# Substitutions in a nanobody designed against a Chitinophaga carrier domain-containing protein

The target, a carrier domain-containing protein from Chitinophaga, is represented by this sequence: MIDTQKFLQEFKEQYVDGEATGMTMDSEFKKFPSWDSLTAISLLAEIKYRYNVDIEEDELNGCSRVADVYHLIEKKIAHA

The starting nanobody has this sequence: QVQLQESGGGLVQAGGSLRLSCTVSGRLLVLSALGWFRQAAGKGREFVAAMYPELGTTYHTDSVKGRFTISKDSAKNTMYLQMNSLKPEDTAVYYCAHKRSALSYLDLVNADNWGQGTQVTVSS

Backbone model:
């Protein structure tokens, strides 16, 4: 079980400093200023590094809120 | 905001050694790249070495291979450049550089952050 507060902080760290300050688990992460394809690739690499979970870009594209990504990770850990 | 601070430069005789340090304030991501560039008087900035500190992979320009080694303390956000067998042509201001997310270490030419530089002077 991944700590929600730790996950949120790790998610925010993918963004340029100060551009994710108000982010919560309910935030639409793709609407924050520094979201682009490089941010997406960096996030997926970080998830693999930290949780040993492979998320495809089309799966990430299906997420809108930070919590959606959290639940996707938890689902993949459960089915591993 | 990532900030970089170099130290360890100085005057050294040819054949000598120096170790440069770059203290990084802030978090490094798995795709973050760090590197060293140098600029001799009247010349452009030249790539020396790079690494992905979280992955441990390193790269060196051909002219420094076997003499310079880039590394990082795994417990600290400090990058090093160990410079051995120094030559007068190594004389330059050395800069550390940081790219938040890099698909190639070559992206460091457009680094997000640069240090202020440290002078290395190699006398013959």
């Amino acid at each position: 079980m991944i700590d929600t507060q730790k996950f949120l902080q790790e998610f925010k760290e993918q963004y340029v400093d100060g551009e994710a300050t108000g982010m919560t688990m309910d935030s639409e992460f793709k609407k924050f200023p520094s979201w682009d394809s490089l941010t997406a690739i960096s996030l997926l690499a970080e998830i693999k590094y930290r949780y040993n979970v492979d998320i495809e870009e089309d799966e990430l594209n299906g997420c809108s809120r930070v919590a959606d990504v959290y639940h996707l990770i938890e689902k993949k850990i459960a089915h591993a | 905001q990532v900030q970089l601070q170099e130290s360890g430069g100085g005057l050294v005789q040819a054949g000598g050694s120096l170790r440069l340090s770059c203290t990084v304030s802030g978090r490094l991501l798995v795709l973050s790249a760090l590197g060293w560039f140098r600029q001799a008087a009247g010349k452009g900035r030249e790539f020396v070495a790079a690494m992905y500190p979280e992955l441990g992979t390193t790269y060196h320009t051909d002219s420094v291979k076997g003499r310079f080694t880039i590394s990082k303390d795994s417990a600290k956000n400090t990058m090093y450049l160990q410079m051995n067998s120094l030559k007068p042509e190594d004389t330059a201001v050395y800069y550390c550089a940081h790219k938040r997310s890099a698909l190639s270490y070559l992206d460091l030419v457009n680094a997000d952050n640069w240090g202020q530089g440290t002078q290395v002077t190699v006398s013959s």

The site comprises target residues E13, Q14, L38, T39, I41, S42, A45, E46, Y49 and R50 in helices, and Y15, V16 and D17 in loops. The binder initially meets it through R27, L29, V30 and L31 of CDR1, R100, S101 and L103 of CDR3, and framework Q1, numbered sequentially along the chain.

Every structure and binding effect described here is predicted by computation, not measured. Each candidate is compared with the parent sequence, the best design up to that point, which stays in place unless a substitution is said to be carried forward.

## L to G at position 29, S to W at position 101

When these substitutions are modeled, the complex is destabilized. Binder L29 originally rests against target E13 and Q14, while S101 touches target L38 and hydrogen-bonds to S42. The candidate has no reliable placement, and lost packing at one position cannot be separated from added bulk at the other.

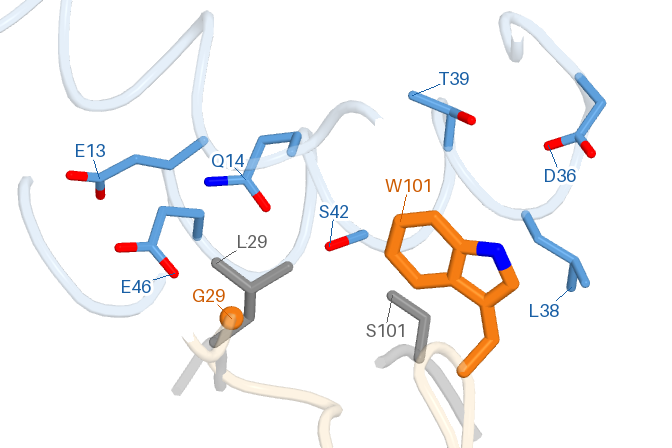
L to G at 29 and S to W at 101 near target E13, Q14, L38 and S42, with old side chains gray, new ones orange and target residues blue. Each close-up shows one of several predicted models, with close polar atoms joined by dashes; the description keeps to bonds found in a majority of the models.

## E to K at position 54

Against the parent sequence, this CDR2 variant wins on predicted affinity. The glutamate only grazes target Y49, whereas lysine lies against it and forms a salt bridge with target E46. Reversing the charge near E46 plausibly outweighs two costs: lysine approaches the positive target R50, and binder R27 loses its own bridge to E46. K54 is carried forward.

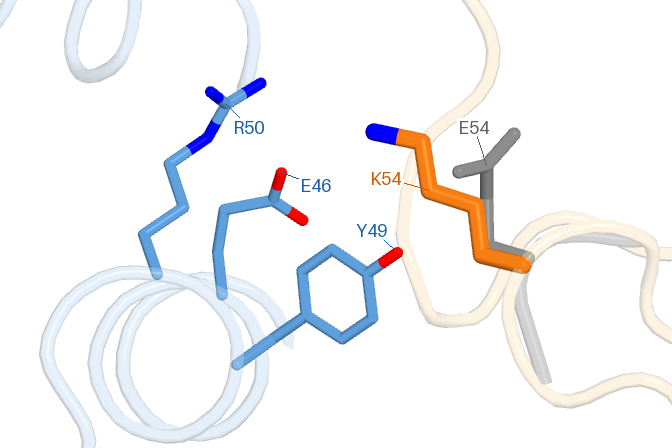
E to K at 54 beside target E46, Y49 and R50.

## S to R at position 101, L to E at position 106

With these CDR3 substitutions, the binder is predicted to grip the target better. R101 trades serine's hydrogen bond to target S42 for bonds to T39 and the Q14 backbone, and packs against L38 and S42. Binder R100 gives up its bond to Q14. Position 106 has no lasting contact before or after, so arginine's reach is the likelier cause, though it is not isolated. Both substitutions are carried forward.

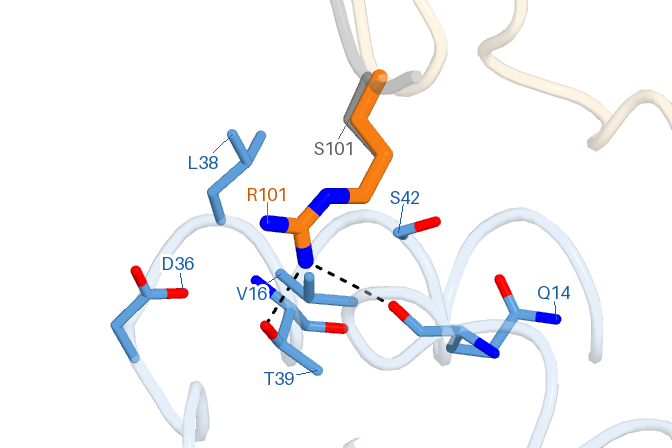
S to R at 101 among target Q14, L38, T39 and S42.

## K to L at position 54, S to E at position 104

This variant is predicted to perform worse than the parent sequence. L54 still rests on target Y49 but cannot bridge to E46, and neither residue at CDR3 position 104 consistently reaches the target. The missing positive charge is a reasonable explanation, although the added glutamate may contribute.

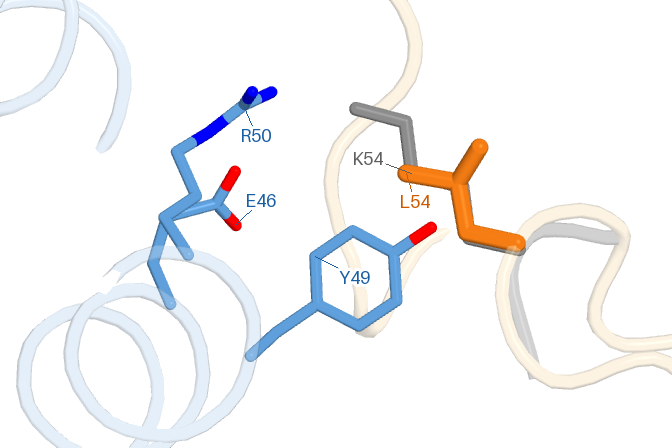
K to L at 54 beside target E46, Y49 and R50.

## L to F at position 31

Given phenylalanine here, expected binding is greatly diminished. The binder's leucine sits on target I41, S42 and A45, and its replacement leaves no dependable model of the complex. A rigid ring may be too bulky for this stretch of helix.

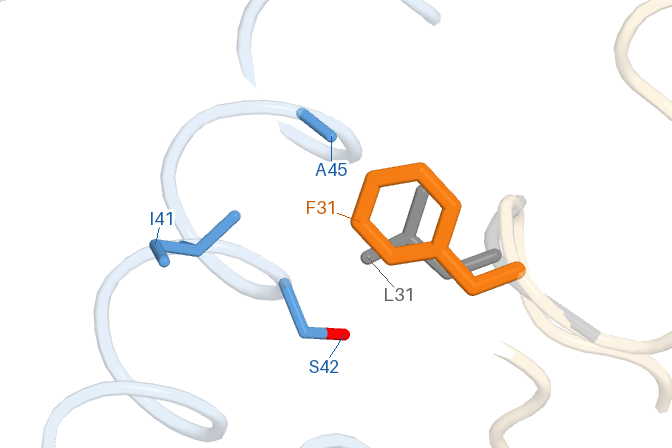
L to F at 31 against target I41, S42 and A45.

## T to S at position 57

When this CDR2 substitution is modeled, the complex is essentially unaffected. Neither side chain stays in contact with the target, so removing a methyl group presumably matters little.

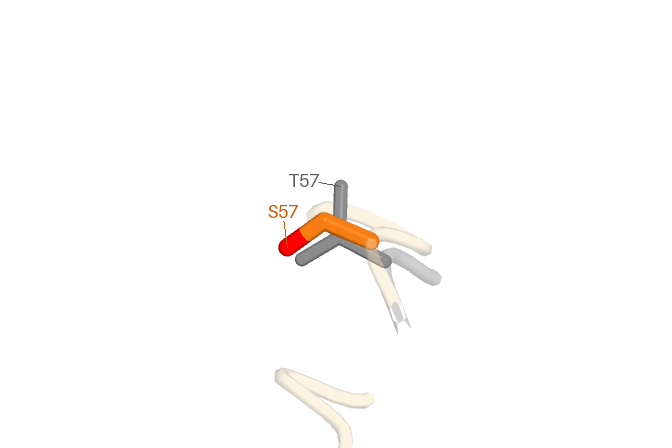
T to S at 57, with no target residue near enough to be drawn.

## L to Y at position 29

The tyrosine variant loses heavily on predicted affinity. In the parent sequence, L29 packs against target E13, but with tyrosine the binder's position becomes uncertain. The larger aromatic side chain probably fits poorly.

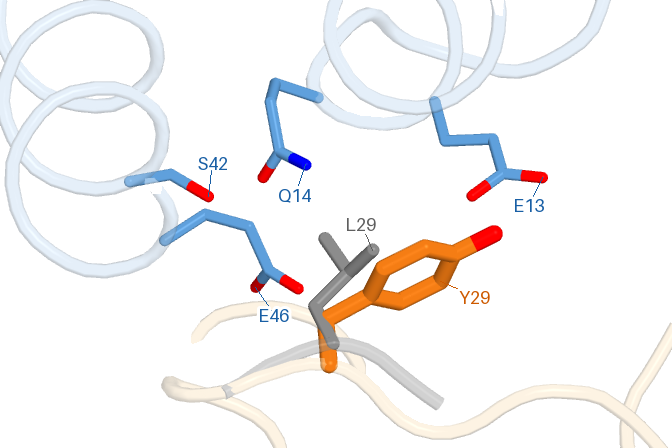
L to Y at 29 near target E13, Q14, S42 and E46.

## L to I at position 31

With isoleucine here, the predicted grip is about the same. I31 retains packing on target S42 but loses I41 and A45. The contacts do not explain the tie, although a branched aliphatic residue of the same size appears tolerable.

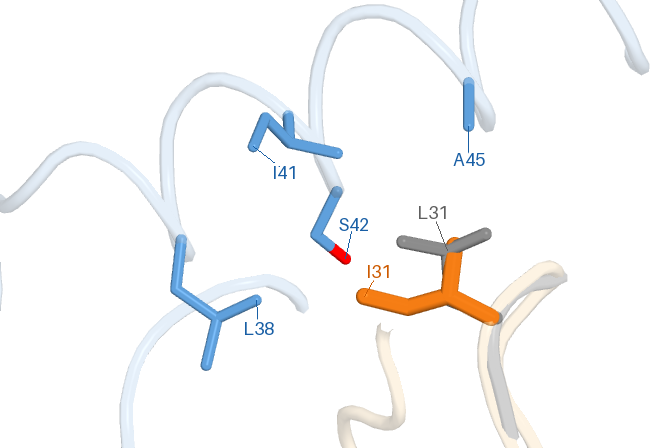
L to I at 31 against target I41, S42 and A45.

## K to R at position 54, R to L at position 101

This variant is predicted to perform on par with the parent sequence. R54 reproduces lysine's contacts, including the bridge to target E46. L101 keeps the packing on target L38 and S42 but loses the hydrogen bonds to Q14 and T39.

Binder R100 regains the Q14 backbone while releasing that of E13; V30 loses its backbone bond to target E46, and L31 its contact with S42. These shifts do not readily explain a tie, and the substitutions may offset one another.

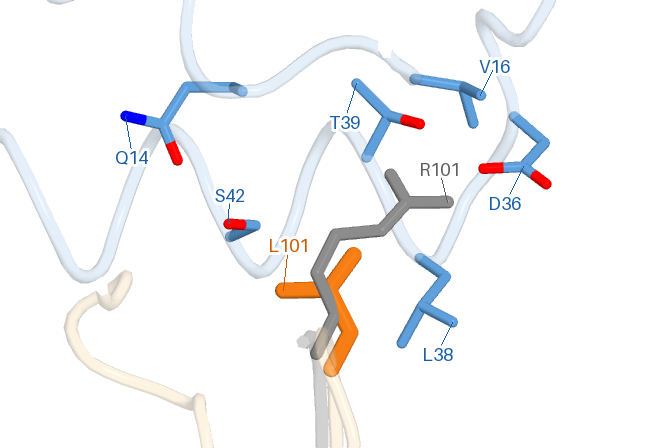
R to L at 101 among target Q14, L38, T39 and S42.

## R to Y at position 101

Given tyrosine here, expected binding is diminished. Y101 preserves the bond to the target's Q14 backbone and the packing on L38 and S42, but loses the T39 bond and the positive charge. Leucine lacks both too, yet ties when paired with R54, so the stiff ring may be part of the cost.

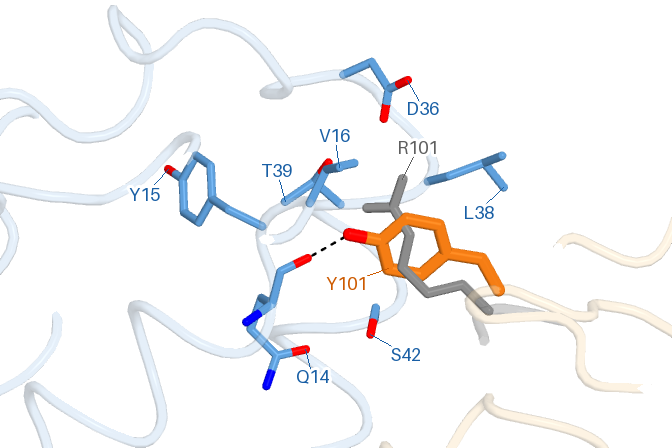
R to Y at 101 among target Q14, L38, T39 and S42.

## L to H at position 29

When histidine is modeled here, the complex is strongly destabilized. No credible arrangement remains to compare with leucine's packing on target E13. As with tyrosine, a flat, polar ring seems a poor replacement.

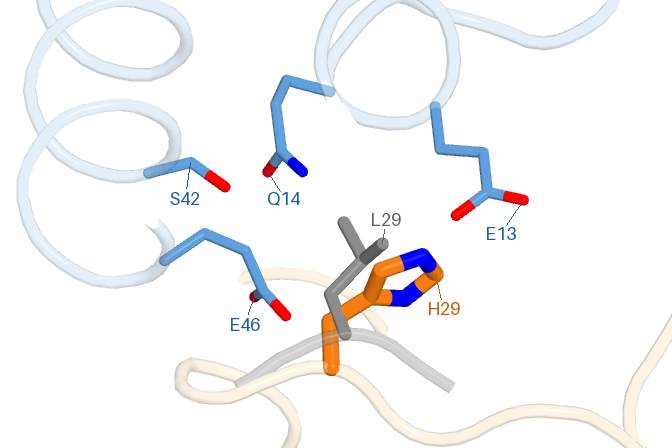
L to H at 29 near target E13, Q14, S42 and E46.

## L to M at position 29

The methionine variant loses on predicted affinity, though less severely than the ring variants. M29 touches target Q14 as well as E13, and binder K54 is no longer close to target R50. These seemingly helpful changes leave the loss unexplained; leucine's branched shape may matter.

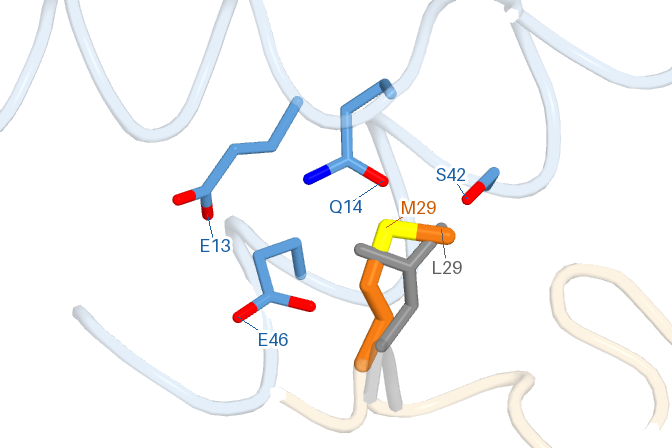
M replacing L at 29 near target E13 and Q14.

## R to A at position 27, L to M at position 31

With these CDR1 substitutions, the predicted grip is far worse. Alanine cannot supply R27's salt bridge to target E13, and methionine alters the side chain resting on target I41, S42 and A45. The complex cannot be modeled with confidence, and either change could be responsible.

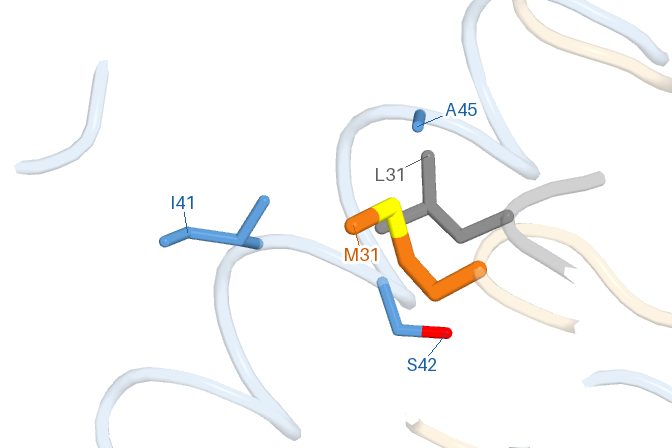
L to M at 31 against target I41, S42 and A45.

## R to K at position 101

The lysine variant is predicted to perform better than the parent sequence. Like arginine, K101 hydrogen-bonds to target T39 and the Q14 backbone and packs against L38 and S42. The unchanged contacts do not account for the gain, though the smaller charged tip may fit more easily. K101 is carried forward.

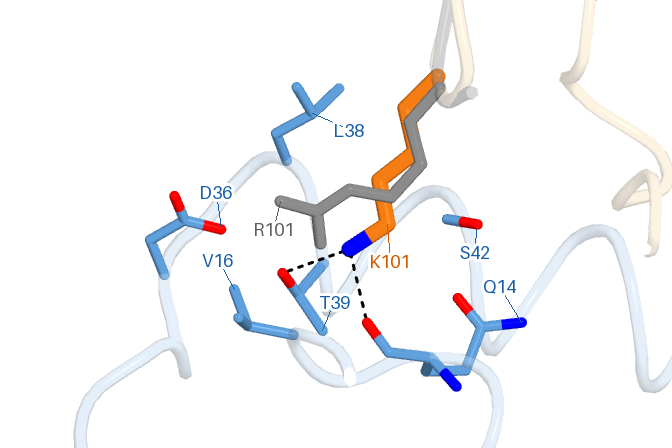
R to K at 101 among target Q14, L38, T39 and S42.

## L to Y at position 29, with K101 present

Given tyrosine in this background, expected binding is again greatly diminished. Replacing the leucine that rests on target E13 once more leaves the binder's placement unresolved, suggesting that K101 does not compensate for the ring.

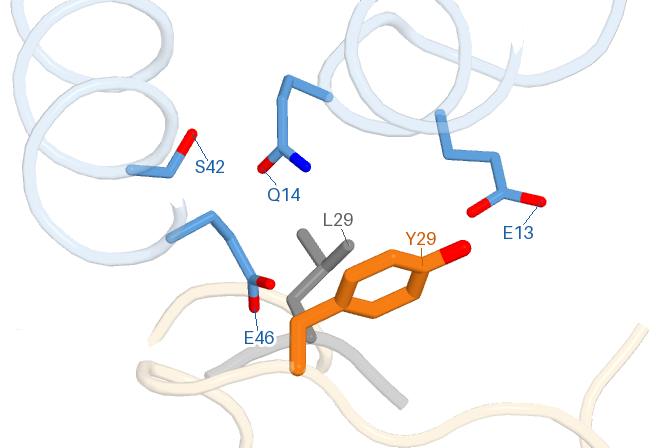
L to Y at 29 near target E13, Q14, S42 and E46.

## V to I at position 30, L to I at position 55

When these substitutions are modeled, the complex is strongly destabilized. I30 keeps valine's backbone bond to target E46 and its packing on E46 and Y49, but loses A45. In CDR2, I55 loses leucine's marginal contact with Y49. Such small changes hardly explain so large a drop, and neither substitution is tested alone.

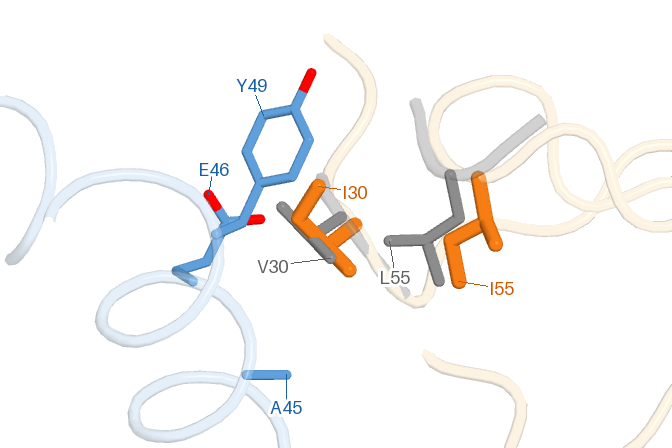
V to I at 30 and L to I at 55 near target A45, E46 and Y49.

## L to K at position 29, L to Y at position 31

This variant loses heavily on predicted affinity. The substitutions replace the leucines resting on target E13 and on I41, S42 and A45, and no trustworthy complex emerges. Lysine might be expected to pair with E13, but any benefit is hidden alongside a ring at 31, where phenylalanine alone is already very costly.

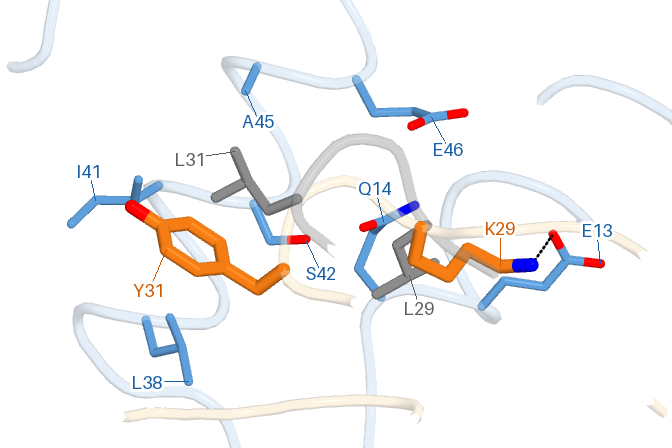
L to K at 29 and L to Y at 31 near target E13, I41, S42 and A45.

## The resulting design

The best design carries E to K at position 54, S to K at position 101 and L to E at position 106. Its predicted binding is far better than the starting nanobody's, and its interface is modeled with confidence.

Its sequence is: QVQLQESGGGLVQAGGSLRLSCTVSGRLLVLSALGWFRQAAGKGREFVAAMYPKLGTTYHTDSVKGRFTISKDSAKNTMYLQMNSLKPEDTAVYYCAHKRKALSYEDLVNADNWGQGTQVTVSS

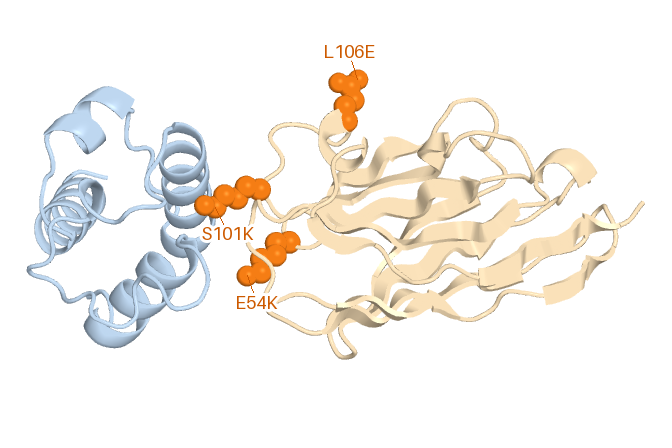
The whole final complex, with the target pale blue, the binder pale orange and side chains that differ from the start as orange spheres.

## What the target wants from a binder

The predictions favor keeping the compact aliphatic residues of CDR1: L29 on target E13, V30 on A45, E46 and Y49, and L31 on I41, S42 and A45, where isoleucine is also tolerated. Beside them, binder R27 forms a salt bridge with target E13.

They also favor long, positive side chains at binder positions 54 and 101. K54 packs on target Y49, although its bridge to E46 is absent from the final model, so its value cannot be assigned to that bond alone. K101, preferred over arginine, reaches target Q14, L38, T39 and S42.

Three contacts persist without being tested by substitution: R100 bonds to the target backbone at E13, Q14 and Y15, L103 rests on target L38, and the Q1 backbone bonds to target D17. Position 57 accepts serine, and the contribution of E106 is unknown.

The predictions disfavor rings at positions 29, 31 and 101, methionine at 29, a return to glutamate at 54, and paired isoleucines at 30 and 55.